# Fitting a nanobody to a bacterial glycosyltransferase

An aspartate sat at the end of a strand, offering a binder both its backbone and its negative charge. Nearby lay a patch rich in phenylalanine. This was our site on the target, a glycosyltransferase family 2 protein from Escherichia.

Target sequence: MRKILIVCVDYKSATDTVKFVKNALSMHPLVHVILVLNSGCNGFNSDFFNLERLFVYDFNKNLGYMQGASEGIKAYLKSNDLPDWIVLSNTDITFSDNCFFERLSNDGRKNIIIAPNIISADGVHQNPFLKHRLTLKKLKFLIAVNSFKFTAVAYSYLAKLKTLIKANNKKKPSSPLEIYAPHGAFIIIGSLYFSKGENLDHPTFLYGEELFIAERAARLGMKVIYDDRYQVLHAEHITTSKMTSEFRAKTLKESLISFIKYYY

Starting nanobody: EVQLVESGGGLVQPGGSLRLSCAASGGTLSSVLVGWFRQAPGKEREFVAAILTNSGYTAYADSVKGRFTISADNSKNTAYLQMNSLKPEDTAVYYCAKKGSNSPSDWGQGTLVTVSS

A model of the two together, with the target as the first chain:
Amino acid sequence: MRKILIVCVDYKSATDTVKFVKNALSMHPLVHVILVLNSGCNGFNSDFFNLERLFVYDFNKNLGYMQGASEGIKAYLKSNDLPDWIVLSNTDITFSDNCFFERLSNDGRKNIIIAPNIISADGVHQNPFLKHRLTLKKLKFLIAVNSFKFTAVAYSYLAKLKTLIKANNKKKPSSPLEIYAPHGAFIIIGSLYFSKGENLDHPTFLYGEELFIAERAARLGMKVIYDDRYQVLHAEHITTSKMTSEFRAKTLKESLISFIKYYY
Amino acid sequence: EVQLVESGGGLVQPGGSLRLSCAASGGTLSSVLVGWFRQAPGKEREFVAAILTNSGYTAYADSVKGRFTISADNSKNTAYLQMNSLKPEDTAVYYCAKKGSNSPSDWGQGTLVTVSS
């Protein structure tokens, strides 16, 4: 089918969720949206009943970002055909290119993952995210850094500073470019991933989804392609802002441990 | 296809109570968003209340907060609207709807509530 399915999980940010859903559905008649409502905050808006290509699910569990998306896709596919593209998106994404979904609907490369140009509010280009597979040594380093609150906070601060310094250089990376893993804010997944039996099941509440997706895609012979003909804006102020730095570090550590167990 | 049937409407005096039901057939109300809307003569359909049927999370229009209660019984595949302290302004045809299906016919036929002396 020539459908494009966008999957998003509301995470206690009703204003961003409503704005995102309306914007995405307005972009193209082939766009369908899954919204998974995790309980705890009101992600509800009565306007949802007026949005025809919107599918709203409540699983009565706080499943986390990736597992929530996985359950939403499973529910959608019980009564709908597999779309050409399944997009995992944060709710703080904005579409500024009116041709985005028309271009995607005509893209015949349903055997790849597309990493779009994601531009943060600070002007940072968030893809290419990971050009190369991480070494076991690097993964163990990241686990160690996230084992203690102080080192996790310091590392996060230094990573932000490094990103801001890169943004001032304003050098645009090559495109198209084969990379290892896309940035998790907006991942465009060709239908081969799902038709060959892969899913988005995930062992932790947050983090590491891009690594798990990259390894699963690689096992199917799918490539991850950075392609800047696809561009989105990322506000980057909401997804994890309601979590402590300690919870974020613990969750990332657990995700990386699990990732090593499955793929190394 | 899911079909929704509203029932429980009727004539009631101001200050009285009614309980509306929204029964689903051909599908389930579990794991979805269910809402009640109403339409008075000559007015646009307006939101009344909504529930996430699994978590029980609810939302209400300002005009009915504290007087109306929405609930769901997944074992009976039915959503309810308990309407207390009814006012003449509540007179309308009440509709239920669900969201979580790609079917365009997720609205019921409605049930009339008349609040009058």

Every structure and binding outcome here came from computation, and none was measured. Numbering runs sequentially along each chain, without an antibody scheme, and all edits belong to the binder.

At the start, the nanobody's CDR1 and CDR2 loops met that aspartate, target Asp58, while CDR and framework side chains covered target Phe44 and Phe49. Each trial began from the best design so far, the working design.

## Trial 1

The predicted effect of p.Ser31Phe, p.Gly35Tyr, p.Tyr57Glu and p.Ala59Asn on binding was detrimental. Binder Ser31 had paired backbones with target Asp58, Gly35 had grazed target Phe49, and Tyr57 and Ala59 had rested against target Cys41 and Phe44. Added bulk or polarity may have disturbed these fits, but no reliable pose emerged to show how.

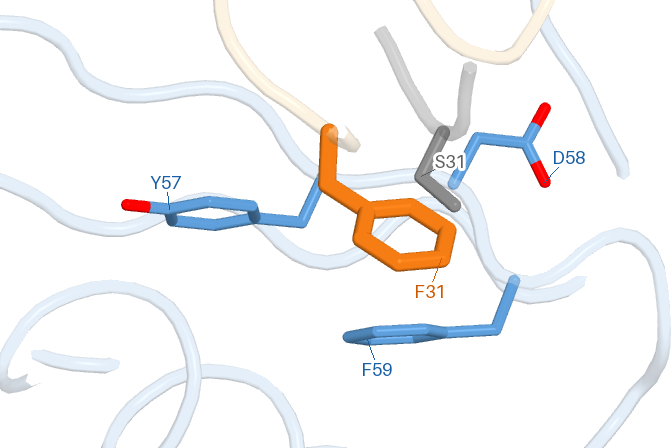
Here is p.Ser31Phe near target Tyr57, Asp58 and Phe59, with the old side chain gray, the new one orange and target residues blue. Here and below, any dashes link polar atoms that lie close in one sampled model; some don't hold up in repeat predictions, and the text doesn't count them.

## Trial 2

As a result of p.Ser31His and p.Ser55Tyr, predicted affinity was lost. Both binder serines, in CDR1 and CDR2, had hydrogen-bonded to target Asp58. The variant could not be placed with confidence, so neither new ring could be singled out.

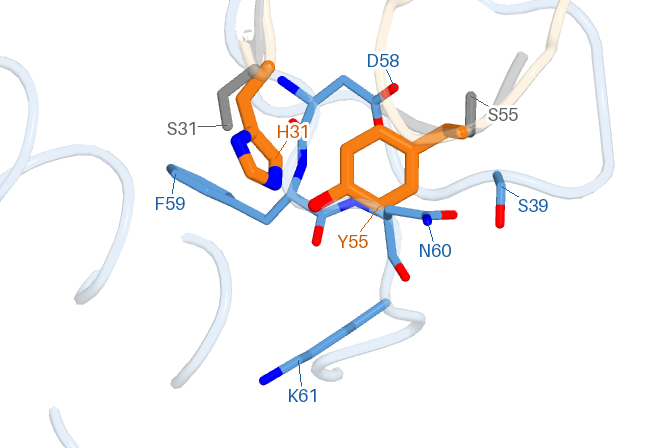
Overlaid on the earlier pose, p.Ser55Tyr and p.Ser31His appear with target Ser39, Asp58 and Asn60.

## Trial 3

Basically, p.Ser31Asp and p.Tyr57Gly pushed predicted binding downward. One put an acid near target Asp58, and the other removed the ring that had touched target Cys41. Repulsion and lost packing were both possible, though the pose was too uncertain to tell.

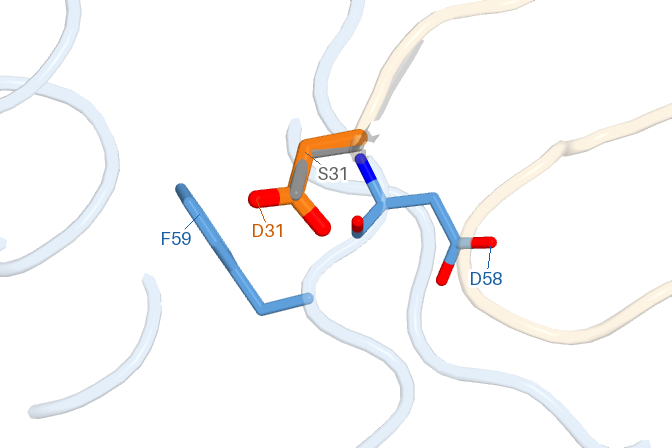
The p.Ser31Asp edit is laid onto the earlier pose beside target Asp58 and Phe59.

## Trial 4

With p.Leu52Phe and p.Asn54Arg in place, the binder plausibly bound worse, going by the prediction. In CDR2, Leu52 had nestled against target Leu37 and Asp58, while Asn54 had hydrogen-bonded to target Asp58 and Asn60. Even with a positive charge added near the aspartate, no dependable pose appeared.

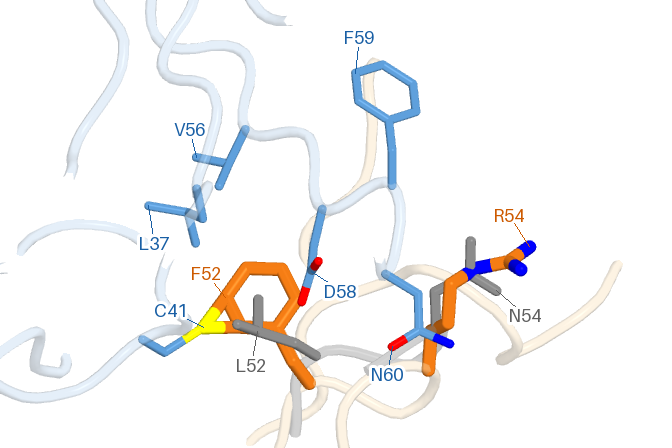
This view shows p.Leu52Phe and p.Asn54Arg with target Leu37, Asp58 and Asn60.

## Trial 5

According to the prediction, p.Gly35Met and p.Ser55Thr made the binder worse at holding the target. Methionine may have crowded target Phe49, which the glycine had only brushed. Threonine kept a hydroxyl where serine had bonded to target Asp58, but added a branch. An uncertain pose left the cause open.

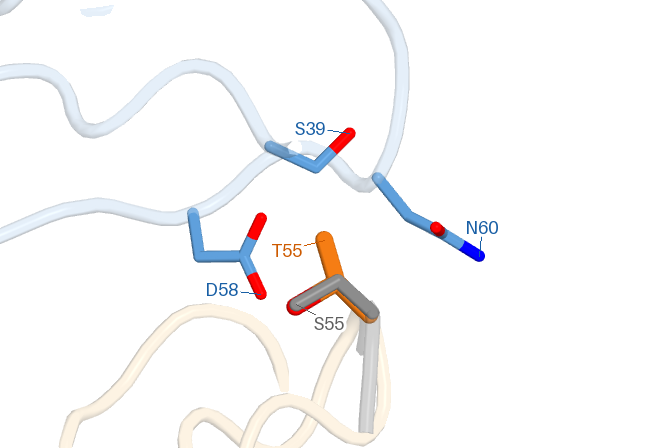
Superimposed on the earlier pose, p.Ser55Thr appears with target Ser39, Asp58 and Asn60.

## Trial 6

The computed effect of p.Gly35Ala, p.Ala50Pro, p.Asn54Asp and p.Asn102His was detrimental. Binder Ala50 had touched target Phe44, and Asn102 in CDR3 had met target Phe55 and hydrogen-bonded to target Asn80. Proline could have strained the backbone, or the new acid repelled target Asp58, but there was no trustworthy pose to check.

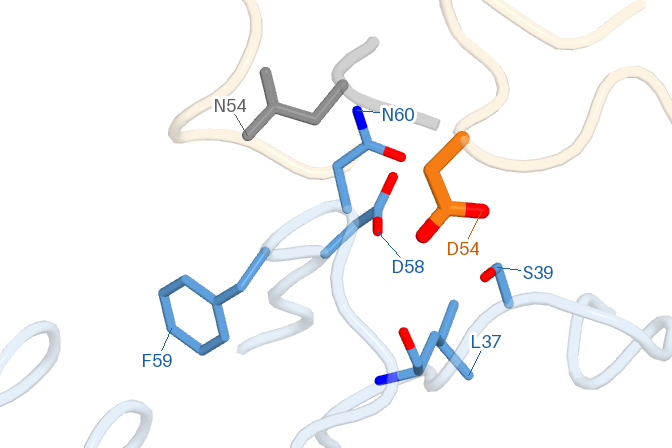
Here p.Asn54Asp is set onto the earlier pose near target Asp58, Phe59 and Asn60.

## Trial 7

As a result of p.Ser31His, p.Val32Glu, p.Ser55Gln and p.Asn102Val, modelled affinity fell. Binder Val32, which had skimmed target Val56, became charged, and valine at 102 could not supply asparagine's side-chain hydrogen bonding. Again the pose was unresolved, and the starting nanobody remained the working design.

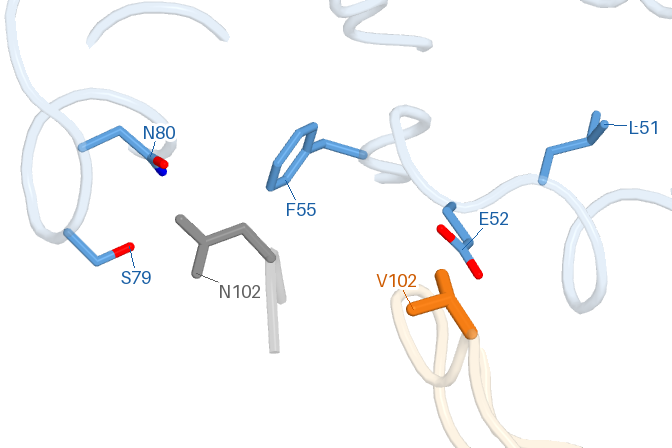
Placed on the earlier pose, p.Asn102Val is shown with target Phe55, Ser79 and Asn80.

## Trial 8

Basically, p.Ser31Gly and p.Leu52Arg pushed predicted binding sharply upward. Binder Gly31 kept the backbone bond to target Asp58. Where leucine had only packed, Arg52 formed a salt bridge with that aspartate and hydrogen-bonded to the backbones of target Leu37, Asn38 and Cys41. A long side chain tipped with charged donors seemed well suited to this spot, though the edits were not tested apart.

In CDR3, Lys99 and Gly100 gained bonds to the backbones of target Leu54 and Val56, while binder Tyr57 let go of target Cys41. Both edits entered the working design.

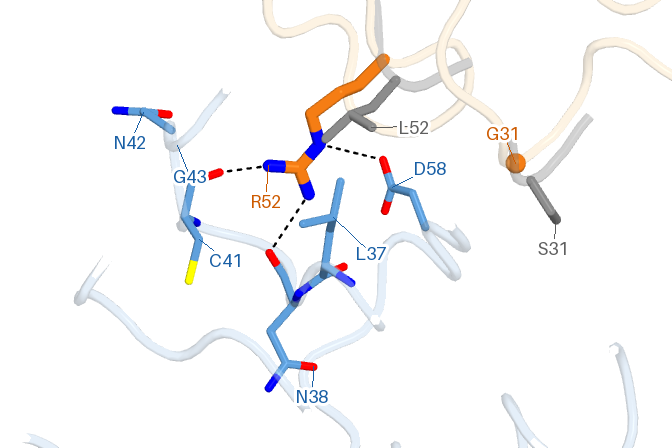
The edits p.Leu52Arg and p.Ser31Gly are shown with target Leu37, Asn38, Cys41 and Asp58.

## Trial 9

With p.Asn54Ser and p.Ser103Pro in place, the binder was expected to bind far worse. Binder Ser54 bonded to target Asp58 but lacked asparagine's bonds to that residue's backbone and to target Asn60. In CDR3, Pro103 still touched target Phe55 but, having no hydroxyl, lost the bond to the backbone of target Arg53. Either loss could have mattered, and neither edit was kept.

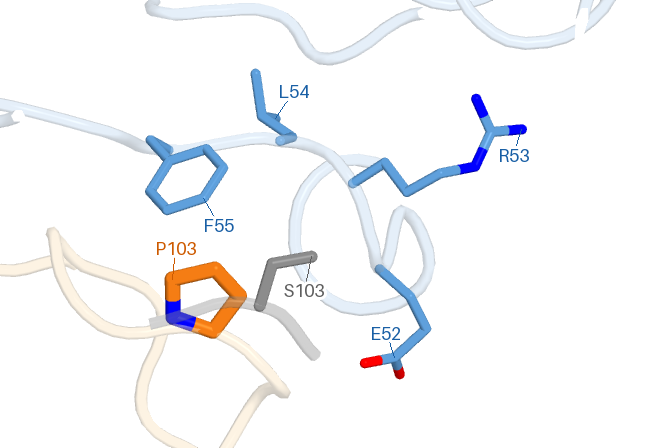
This close-up shows p.Ser103Pro beside target Arg53 and Phe55.

## Trial 10

According to the prediction, p.Ala59Gly, p.Lys99Arg, p.Gly100Leu and p.Ser103Gly left the binder about as good at holding the target. The pose shifted. Binder Gly59 left target Phe44, Arg99 kept most of lysine's contacts except those with target Phe48, and positions 31, 100 and 103 lost hydrogen bonds. New contacts, from binder Phe37 to target Asn45 and Ser46 and from Arg52 to target Ser39, may have compensated. The working design stood.

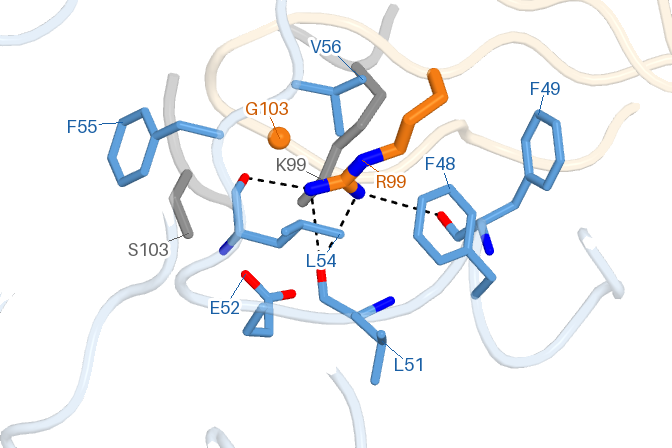
Here p.Lys99Arg and p.Ser103Gly appear with target Phe48, Phe49, Leu51 and Leu54.

## Trial 11

The predicted effect of p.Arg52Glu, p.Ser55Leu, p.Gly100Phe and p.Asn102Ala was severely detrimental. No credible pose remained, and the edits were dropped. The charge reversal was a natural suspect, since glutamate could neither pair with target Asp58 nor donate arginine's hydrogen bonds. But binder position 55 also lost its hydroxyl, and position 100 gained a ring beside target Val56.

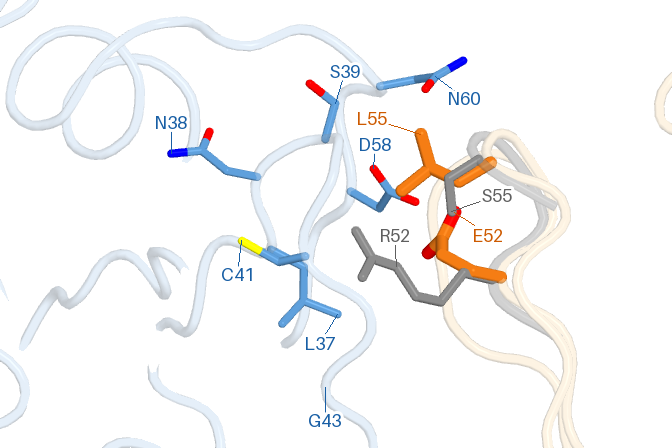
Laid onto the earlier pose, p.Arg52Glu and p.Ser55Leu appear with target Leu37, Cys41 and Asp58.

## Trial 12

As a result of p.Gly31Asn and p.Ser103Pro, much predicted affinity was lost. Binder Asn31 only grazed target Asp58, without the backbone pairing. Pro103 lay against target Glu52, Arg53 and Phe55 but again lacked serine's hydrogen bond. The proline had now figured in two large losses, although never alone. Neither edit was carried forward.

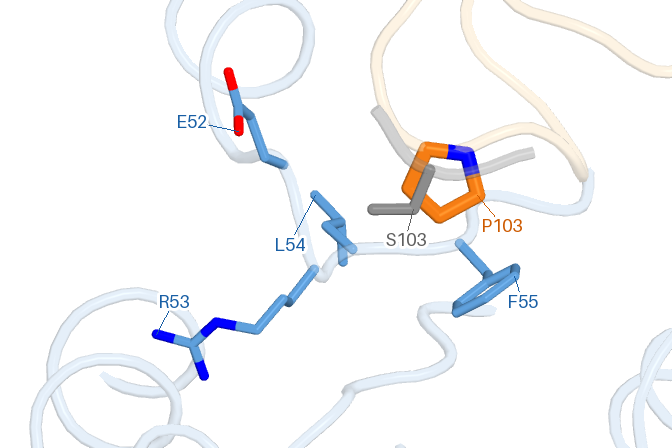
The p.Ser103Pro edit is drawn with target Glu52, Arg53 and Phe55.

## Trial 13

Basically, p.Gly31Asn, p.Val32Ser, p.Ser101Ile and p.Pro104Gly moved predicted binding upward. In CDR3, Ser101 had touched only target Tyr57. Isoleucine also reached target Ile34, Ala75 and Tyr76, a largely hydrophobic surface suited to it, and paired backbones with target Val56.

This time binder Asn31 kept the pairing with target Asp58, added a side-chain bond to its backbone and touched target Tyr57. Ser32 and Gly104 made only glancing contacts, and Ser103 lost its hold on target Arg53 and Phe55, so that loss alone probably did not explain the proline results. All four edits joined the working design, sharing the credit.

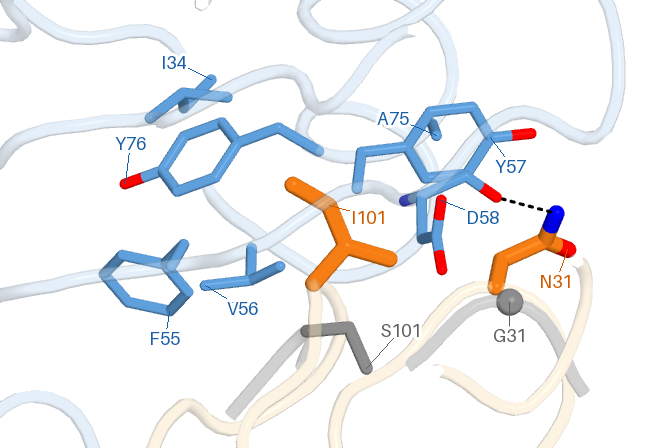
Here p.Ser101Ile and p.Gly31Asn are shown with target Ile34, Tyr57, Asp58, Ala75 and Tyr76.

## Trial 14

With p.Asn54Ser and p.Ser55Tyr in place, the binder plausibly bound better, by the model's estimate. Binder Ser54 traded contact with target Asn60 for target Phe59. Ser55 had by now been making little contact, whereas tyrosine lay against target Ser39 and Gly40 and bonded to the glycine's backbone. The binder's backbone at 53, 54 and 55 all bonded to target Asp58.

Both edits were kept. Each had appeared in a losing combination, so their value seemed to depend on their surroundings.

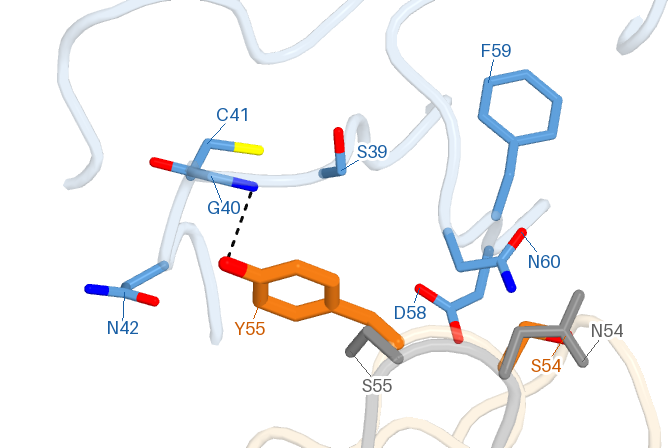
This view shows p.Ser55Tyr and p.Asn54Ser with target Ser39, Gly40, Asp58 and Phe59.

## What this target wants

The design from trial 14 was the best overall, predicted to bind far better than the start, with a confidently modelled interface.

Final nanobody: EVQLVESGGGLVQPGGSLRLSCAASGGTLSNSLVGWFRQAPGKEREFVAAIRTSYGYTAYADSVKGRFTISADNSKNTAYLQMNSLKPEDTAVYYCAKKGINSGSDWGQGTLVTVSS

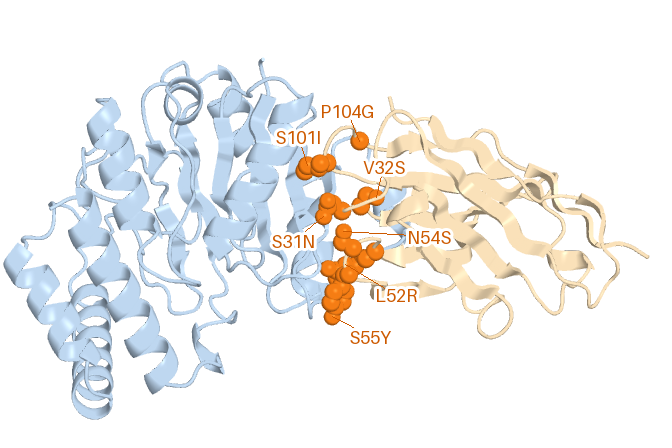
The whole final complex shows the target in pale blue, the binder in pale orange and side chains changed from the start as orange spheres.

The predictions favored surrounding target Asp58 with hydrogen-bond donors: arginine at binder position 52, the backbone of 53 to 55, and backbone pairing at 31, where glycine or asparagine could serve. In that setting, serine at 54 and tyrosine at 55 worked together.

They also favored hydrophobic cover for target Phe44 and Phe49, supplied by binder Leu33, Phe37, Phe47, Ala50, Ala59, Ala97 and Trp107. In CDR3, a long basic residue at 99 reached the target's backbone, while Gly100 and Ile101 paired with target Val56, the isoleucine adding hydrophobic packing.

The predictions leaned against acids at binder positions 31, 52 and 54, rings at 31, anything larger than glycine at 35, and proline at 103. Each was tried only alongside other edits, so those cautions remained inferences.